Scientist: What surface does this antibody Fv cover on its target, a nucleotidyltransferase from Halobacteria?

The target is: MALSASQEAVLNELVVNIPNSVSWCMFGSTDSVLRGLDDDPADIDVLTTESGAKRFRAVFSDEFVGTHEIGVSQIDEYRVHDEELEVLFSKREREHQEPLVDLGAVELEATADRGIPLLPLKPLVEAYRKIDKHDTADRLEDEFDLTDG

The starting Fv is: VH: DVQLQESGPSLVKPSQTLSLTCSVTGDDIRFGAWSWIRKFPGNRLEYMGYVFTKGIIYYNPSLKSRISITRDTSKNQYYLDLNSVTTEDTATYYCANLHKGYWGQGTLVTVSA VL: DIVLTQSPATLSVTPGNSVSLSCRASQSIDDYLHWYQQKSHESPRLLIKYATTRVSGIPSRFSGSGSGTDFTLSINSVETEDFGMYFCQQDDSQPWTFGGGTKLEIK

Backbone model:
């Protein structure tokens, strides 16, 4: 599946406006589509650090609609080009809970055409398992032959 | 020019359900955190809960068994139901969106026999 | 629950003088601290978000400082329209909580 024109416009805004010093990457069904999987995203999901999330709030201050928590993750929501952008991060003060992904510990990959940052597949699969999305994790392992064989 | 307006009864008897409506103009309640907050006599403020994007709900644990927050996106309204009220629930009730700095005027609800 | 303690409870000032209002959190809340003004018979008005960021349209005489547990709202050269109640509010941890307020009144 291809992303819609408005979804593509949001990705362009991210690449253009988020400074290179900010650690962030794609997540969720938008990430799956960028990897060539057949998916139909309803929104755009991004992982970042707590400091990165503050930079997103500064860049997209007029588009910010609110924030909420799910499990260990804080989710900031924005409306950009009439698309829902979700920015996921972990606060440092959450009872020493491990983040969904330690972005300081991974070397991000990027799409060839625009340099859109992506998680390496093994950390991505691990993240999905942590949130009990085992079908998604299995699909990635099968599609990209990540199991020893 | 966003406006939030509370409406509902100003007097509720103990053990009844307090029901309030927040009518929102100038913004879309499908997106963001749409909250209820109350101010007790003596100026103590309490965050009661919200309904968020896609209908995600948060309730303050102090109220969890008694509170319900719902919405009707076609009317751009959201609602508070607080069950089994006592005189300790007498307060000025506000609808609000704290992230955007929006507050209603507030409505005083007195719980009295 | 995170307790926010505001001091003083009442602060009397002559217009033209400067004041500082204190808010102390019971545990670190980083910079997730916001300041509101509420005048009689009005809704609260957001002044400062994230400890230091003045909201658009708020006069430059208002400024915020602090992080962690100790926060200050400063008003340089208080004007007559500034009298009223001031609340701090945190959204670091649910439930989100408010301070007890400082009443700023004419001396």
């Amino acid at each position: 599946m291809a992303l819609s024109a408005s979804q593509e416009a949001v990705l362009n805004e991210l690449v253009v406006n988020i400074p290179n010093s900010v650690s962030w990457c794609m997540f969720g069904s938008t990430d799956s589509v960028l990897r060539g999987l057949d998916d139909d995203p309803a929104d755009i999901d991004v992982l970042t650090t707590e400091s990165g999330a503050k930079r997103f709030r500064a860049v997209f201050s007029d588009e910010f609609v609110g924030t909420h928590e799910i499990g260990v993750s804080q989710i900031d929501e924005y409306r950009v080009h009439d698309e829902e952008l979700e920015v996921l991060f972990s606060k440092r003060e959450r009872e020493h809970q491990e983040p969904l992904v330690d972005l300081g510990a991974v070397e991000l990959e990027a799409t060839a055409d625009r340099g859109i940052p992506l998680l390496p597949l093994k950390p991505l699969v691990e993240a999905y398992r942590k949130i009990d999305k085992h079908d998604t994790a299995d699909r990635l392992e099968d599609e990209f032959d990540l199991t020893d064989g | 020019d966003v406006q939030l307006q509370e409406s509902g009864p100003s007097l509720v008897k103990p053990s009844q359900t307090l029901s309030l409506t927040c009518s929102v103009t100038g913004d879309d309640i499908r997106f963001g955190a749409w909250s209820w907050i109350r101010k007790f006599p003596g100026n103590r403020l309490e965050y009661m809960g919200y309904v968020f994007t896609k209908g995600i709900i948060y309730y303050n644990p102090s109220l969890k068994s008694r509170i319900s927050i719902t919405r009707d996106t076609s009317k751009n309204q959201y609602y508070l139901d607080l069950n089994s009220v006592t005189t300790e629930d007498t307060a000025t009730y506000y609808c609000a969106n704290l992230h955007k700095g929006y507050w209603g005027q507030g409505t005083l609800v007195t719980v009295s026999a | 629950d995170i307790v926010l303690t505001q001091s003083p409870a009442t602060l009397s000032v002559t217009p033209g003088n400067s004041v500082s209002l204190s808010c102390r959190a019971s545990q670190s809340i980083d910079d997730y601290l916001h300041w509101y003004q509420q005048k009689s018979h009005e809704s609260p008005r957001l002044l400062i978000k994230y400890a230091t960021t003045r909201v658009s349209g708020i006069p430059s005489r208002f400024s915020g400082s602090g992080s962690g547990t100790d926060f200050t709202l400063s008003i340089n050269s208080v004007e007559t329209e500034d009298f009223g109640m001031y609340f701090c509010q945190q959204d670091d941890s649910q439930p989100w909580t408010f301070g007890g307020g400082t009443k700023l009144e004419i001396k």

Colleague: It covers exposed strands around V65 to E69 and D76 to R79, plus charged neighbors including E50, K54, R57, K91 and R94. All structures and outcomes here are predicted, not measured. Numbering runs sequentially along each chain; H: and L: mark the heavy and light chains, and target residues have no prefix.

Scientist: H:F31 rests against V65 and R79. True or false: H:F31->Y would favor binding.

Colleague: False; predicted binding is essentially unaffected. Tyrosine keeps the R79 contact but leaves V65, and its hydroxyl apparently adds nothing useful. The starting design remains the current lead.

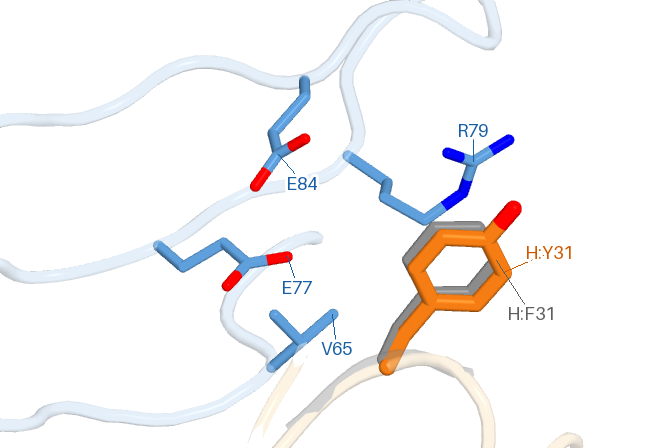
H:F31->Y is shown with the old side chain gray, the new one orange, and target residues V65, E77, R79 and E84 blue. In every panel, a dashed line is a polar contact in that particular model; only those that persist from model to model count as bonds in the text.

Scientist: H:H99, in CDR-H3, lies against F64, G66 and T67. Would H:H99->Y make a stronger or weaker candidate?

Colleague: Much weaker, the prediction suggests. The mutant has no reliable placement on the target, so its contacts are unknown. Perhaps the larger ring cannot fit so close to the strand.

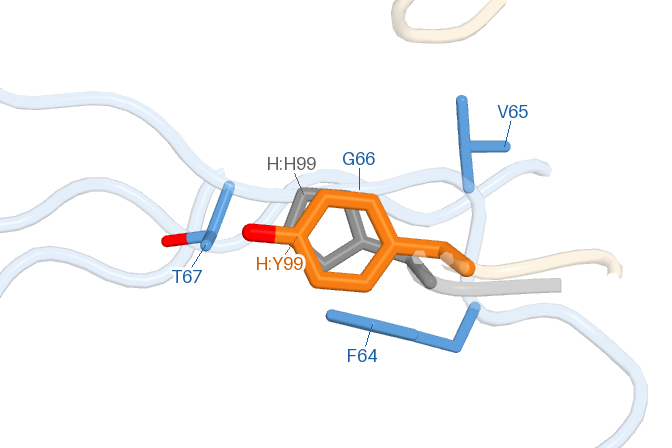
H:H99->Y is shown with F64, V65, G66 and T67.

Scientist: L:Q94, in CDR-L3, touches E69. Is L:Q94->E an improvement?

Colleague: Yes, a predicted improvement, and this mutant becomes the current lead. Glutamate keeps the contact and adds a backbone hydrogen bond with E69. That bond may outweigh the cost of bringing two negative charges together.

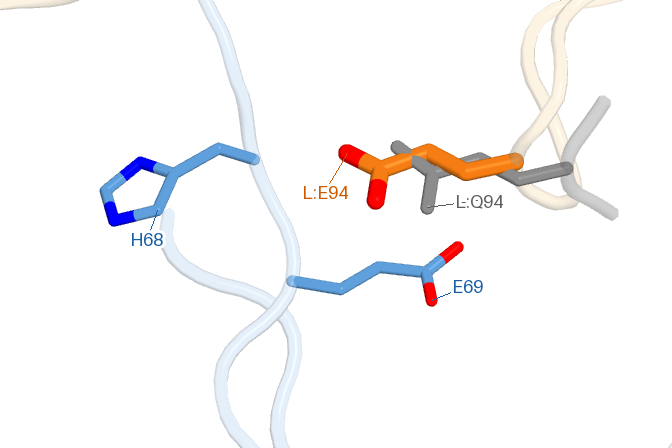
L:Q94->E is shown with H68 and E69.

Scientist: H:T53, in CDR-H2, sits against E77 and hydrogen-bonds to it. True or false: H:T53->N would favor binding.

Colleague: False; it is predicted to disfavor binding greatly. Asparagine keeps both interactions, while H:I56 loses touch with H68. Those contacts hardly explain so large a drop.

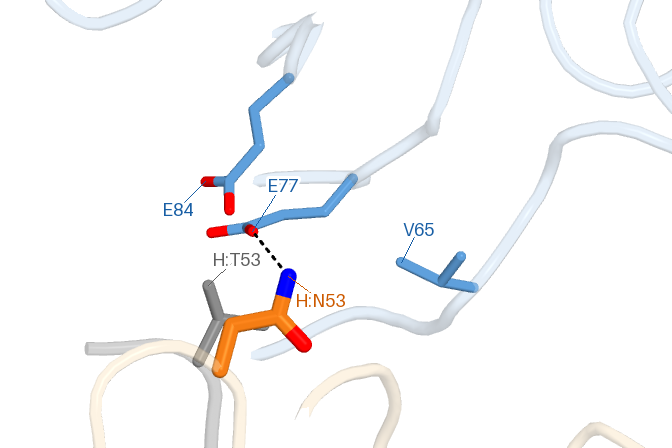
H:T53->N is shown with V65, E77 and E84.

Scientist: L:S28, in CDR-L1, only grazes R94. Would L:S28->G be stronger or weaker?

Colleague: Neither; it looks equivalent in the prediction. Glycine makes no lasting contact, and L:D92 loses a salt bridge with R94. The serine side chain seems to contribute little here, and the current lead stands.

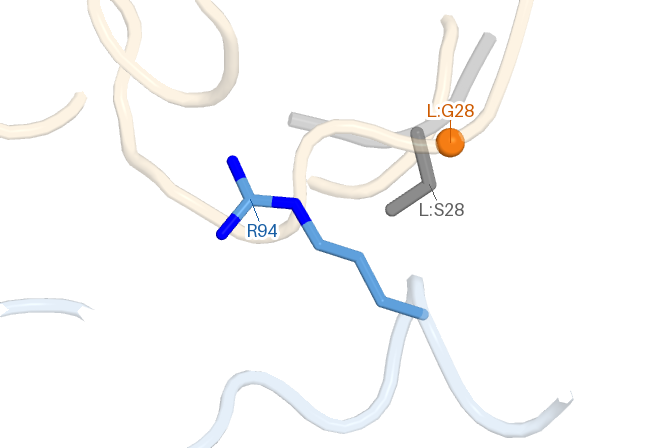
L:S28->G is shown with R94.

Scientist: L:T53, in CDR-L2, has no consistent contact with the target. Does L:T53->Q improve binding?

Colleague: No; modelled binding is neither better nor worse. Glutamine finds no partner either, probably because the position lies outside the interface.

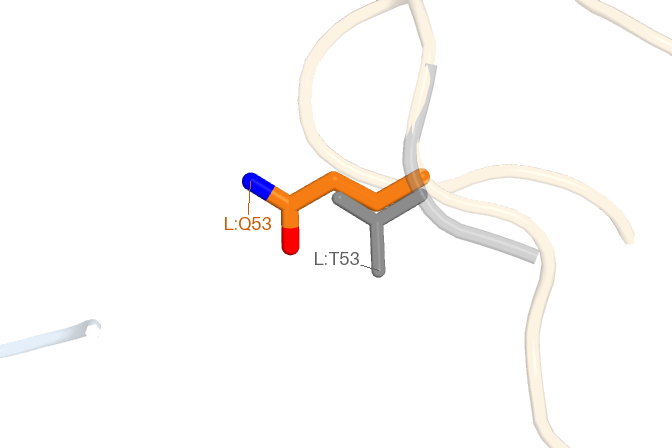
L:T53->Q is shown with no target residue near enough to draw.

Scientist: L:E94 leans on E69 and makes that backbone hydrogen bond. True or false: L:E94->D would favor binding.

Colleague: False; predicted binding falls sharply. Aspartate loses the bond and the packing, yet its charge stays near E69. Glutamine and glutamate are both one carbon longer and both pack there, so reach seems essential, and negative charge alone is not enough.

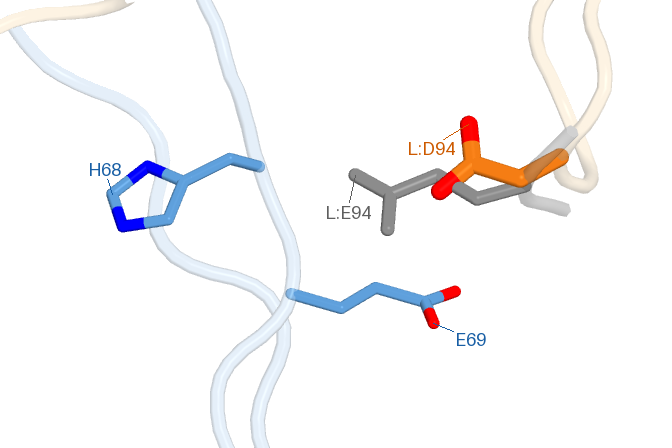
L:E94->D is shown with H68 and E69.

Scientist: H:F52, in CDR-H2, spreads across G66, T67, H68 and E77. Would H:F52->Y be stronger or weaker?

Colleague: Weaker, by prediction. Tyrosine still covers G66 through H68 and adds hydrogen bonds to E77 and the G66 backbone, but L:E94 loses its backbone bond with E69. Accommodating the hydroxyl may shift the binder, or the new bonds may not repay the cost of shedding water.

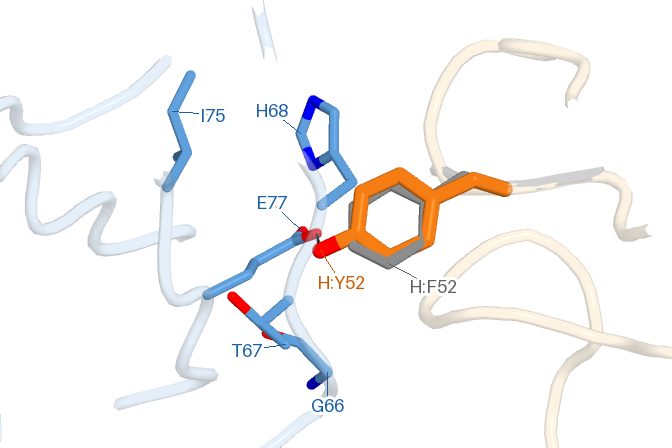
H:F52->Y is shown with G66, T67, H68, I75 and E77.

Scientist: L:Y32, in CDR-L1, hydrogen-bonds to E50 and rests against K91 and R94. Is L:Y32->R an improvement?

Colleague: Yes, a computed improvement, and the swap joins L:Q94->E in the current lead. Arginine trades those contacts for a salt bridge with D76, although it sits near the positive R57. Meanwhile, L:D31 gains a salt bridge with R57, and L:S28 settles against R94 with a backbone hydrogen bond. These gains plausibly outweigh two losses, the H:I56 contact with H68 and an L:D92 salt bridge with K91.

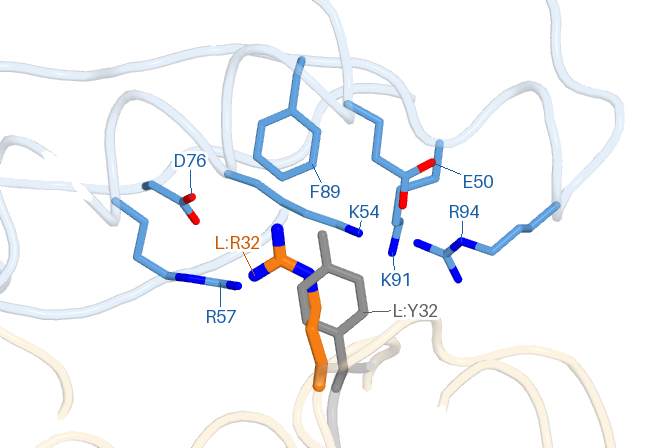
L:Y32->R is shown with E50, K54, R57, D76, F89, K91 and R94.

Scientist: H:G32, in CDR-H1, just brushes V65 and E77. True or false: H:G32->F would favor binding.

Colleague: False; it is expected to disfavor binding severely, and no dependable bound arrangement emerges. There may be no room for a ring, or the loop may need glycine's backbone freedom.

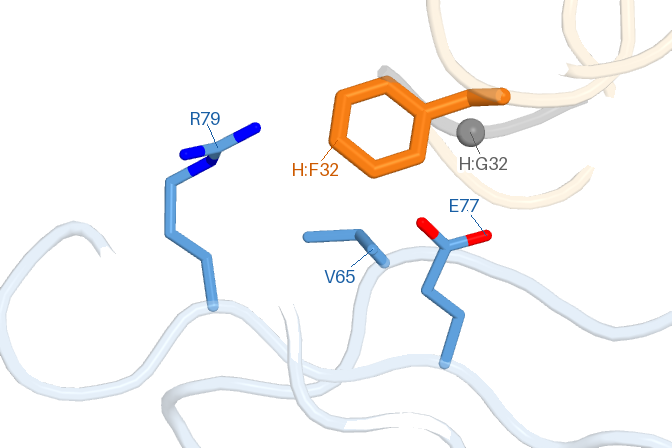
H:G32->F is shown with V65, E77 and R79.

Scientist: H:F52 still covers G66, T67, H68 and E77. Would H:F52->I be stronger or weaker?

Colleague: Far weaker in the prediction. Isoleucine reaches only H68, and a new contact between H:T53 and E84 does not compensate. Taken with the tyrosine mutant, this suggests the patch suits a flat ring without a polar tip.

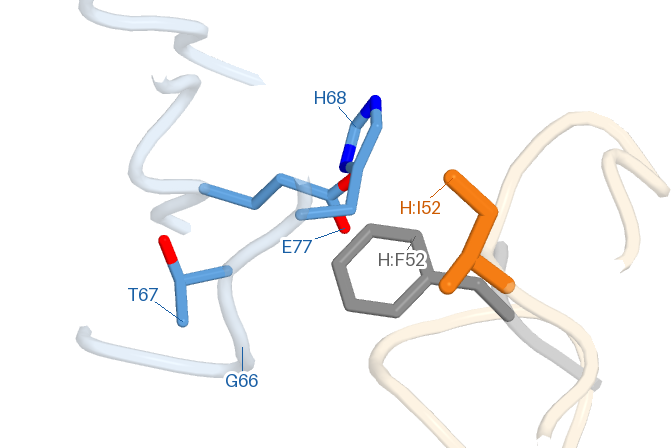
H:F52->I is shown with G66, T67, H68 and E77.

Scientist: L:D31 now forms a salt bridge with R57. Does L:D31->Y improve binding?

Colleague: No, a predicted regression. Tyrosine lies against K54 instead. L:R32 switches its salt bridge from D76 to E50, and L:Y50 gains a hydrogen bond to R57. The aspartate probably helps by offsetting R57's charge, letting L:R32 sit nearby and reach D76.

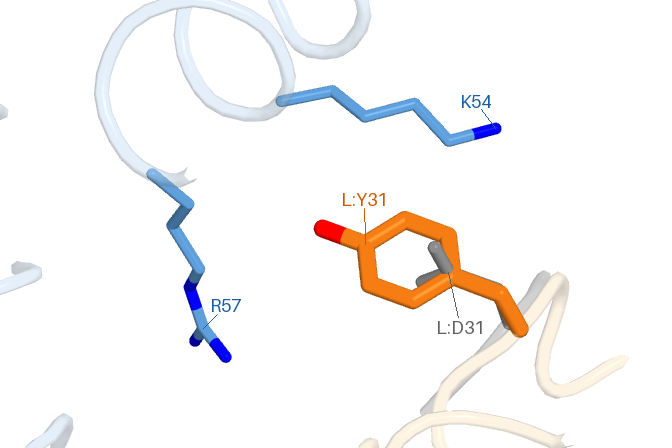
L:D31->Y is shown with K54 and R57.

Scientist: H:K100, in CDR-H3, only skims F64 and V65. True or false: H:K100->E would favor binding.

Colleague: False; it is computed to disfavor binding. Glutamate just skims F64. Elsewhere, L:S28 loses its hold on R94, though H:I56 regains H68 and L:D92 escapes the like charge of E95. The local contacts explain little; reversing the charge may be unwelcome on a target this acidic overall.

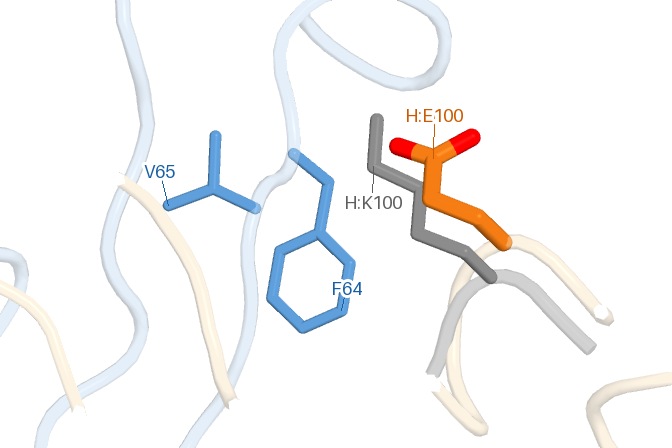
H:K100->E is shown with F64 and V65.

Scientist: In the current lead, H:F31 rests on R79 alone. Would H:F31->V be stronger or weaker?

Colleague: Neither; predicted binding is about equal, so phenylalanine stays. Valine touches both V65 and R79, suggesting that this position does not need a ring.

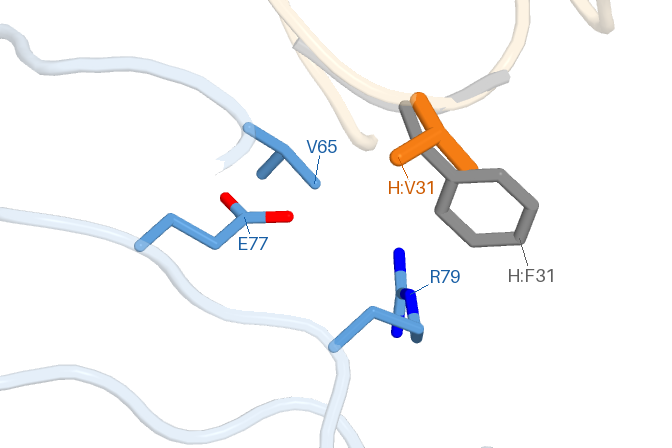
H:F31->V is shown with V65, E77 and R79.

Scientist: L:D92, in CDR-L3, has a backbone hydrogen bond to K91 and a salt bridge with R94, but sits near the acidic E50 and E95. Is L:D92->W an improvement?

Colleague: No; expected binding is neither better nor worse, and the swap is not kept. Tryptophan retains the backbone bond and lies against E50, F89 and K91. Added packing and relief from repulsion may balance the loss of the salt bridge and of L:S28's contacts with R94.

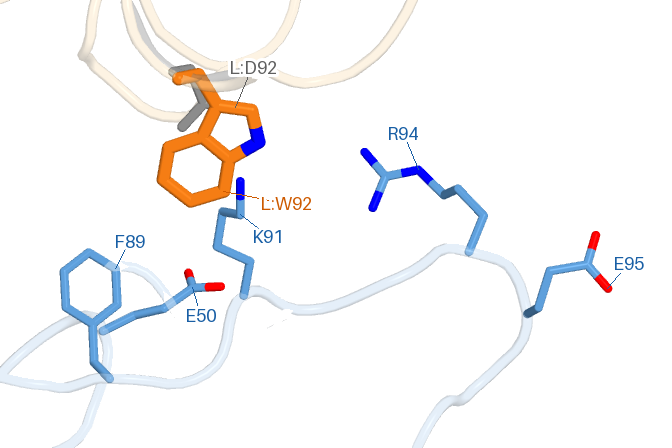
L:D92->W is shown with E50, F89, K91, R94 and E95.

Scientist: Which design comes out best overall?

Colleague: L:Q94->E/L:Y32->R, which is predicted to bind far better than the start, with a confidently modelled interface.

Its sequence is: VH: DVQLQESGPSLVKPSQTLSLTCSVTGDDIRFGAWSWIRKFPGNRLEYMGYVFTKGIIYYNPSLKSRISITRDTSKNQYYLDLNSVTTEDTATYYCANLHKGYWGQGTLVTVSA VL: DIVLTQSPATLSVTPGNSVSLSCRASQSIDDRLHWYQQKSHESPRLLIKYATTRVSGIPSRFSGSGSGTDFTLSINSVETEDFGMYFCQQDDSEPWTFGGGTKLEIK

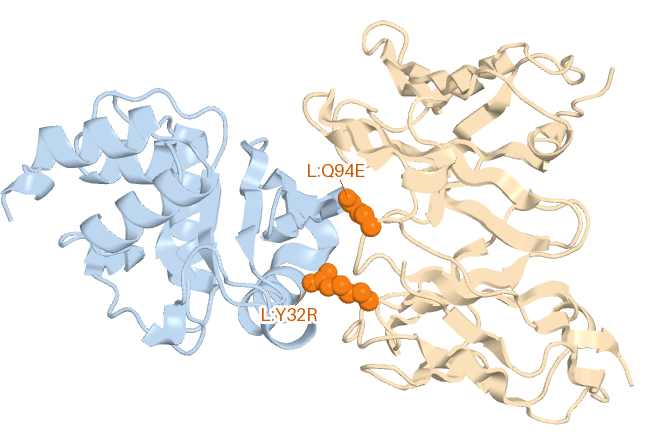
The whole final complex shows the target pale blue and the binder pale orange, with the L:Q94->E/L:Y32->R side chains as orange spheres.

Scientist: So what does this target want from a binder?

Colleague: On the heavy chain, the predictions favor a close fit against the strands: a plain aromatic ring at H:F52, histidine at H:H99 over F64, G66 and T67, threonine at H:T53 against E77, and tiny H:G32. H:Y50 on H68 and H:K54 paired with D43 also contribute contacts, though neither is varied.

On the light chain, they favor complementary charges, with L:R32 reaching D76 and L:D31 meeting R57, plus a side chain at L:E94 long enough to lie against E69. H:F31, L:S28, L:T53 and L:D92 tolerate the swaps tried, without gain.

They argue against added bulk at H:G32 or H:H99, asparagine at H:T53, a hydroxyl or a missing ring at H:F52, shortening L:E94, replacing the acid at L:D31 with tyrosine, and reversing the charge at H:K100.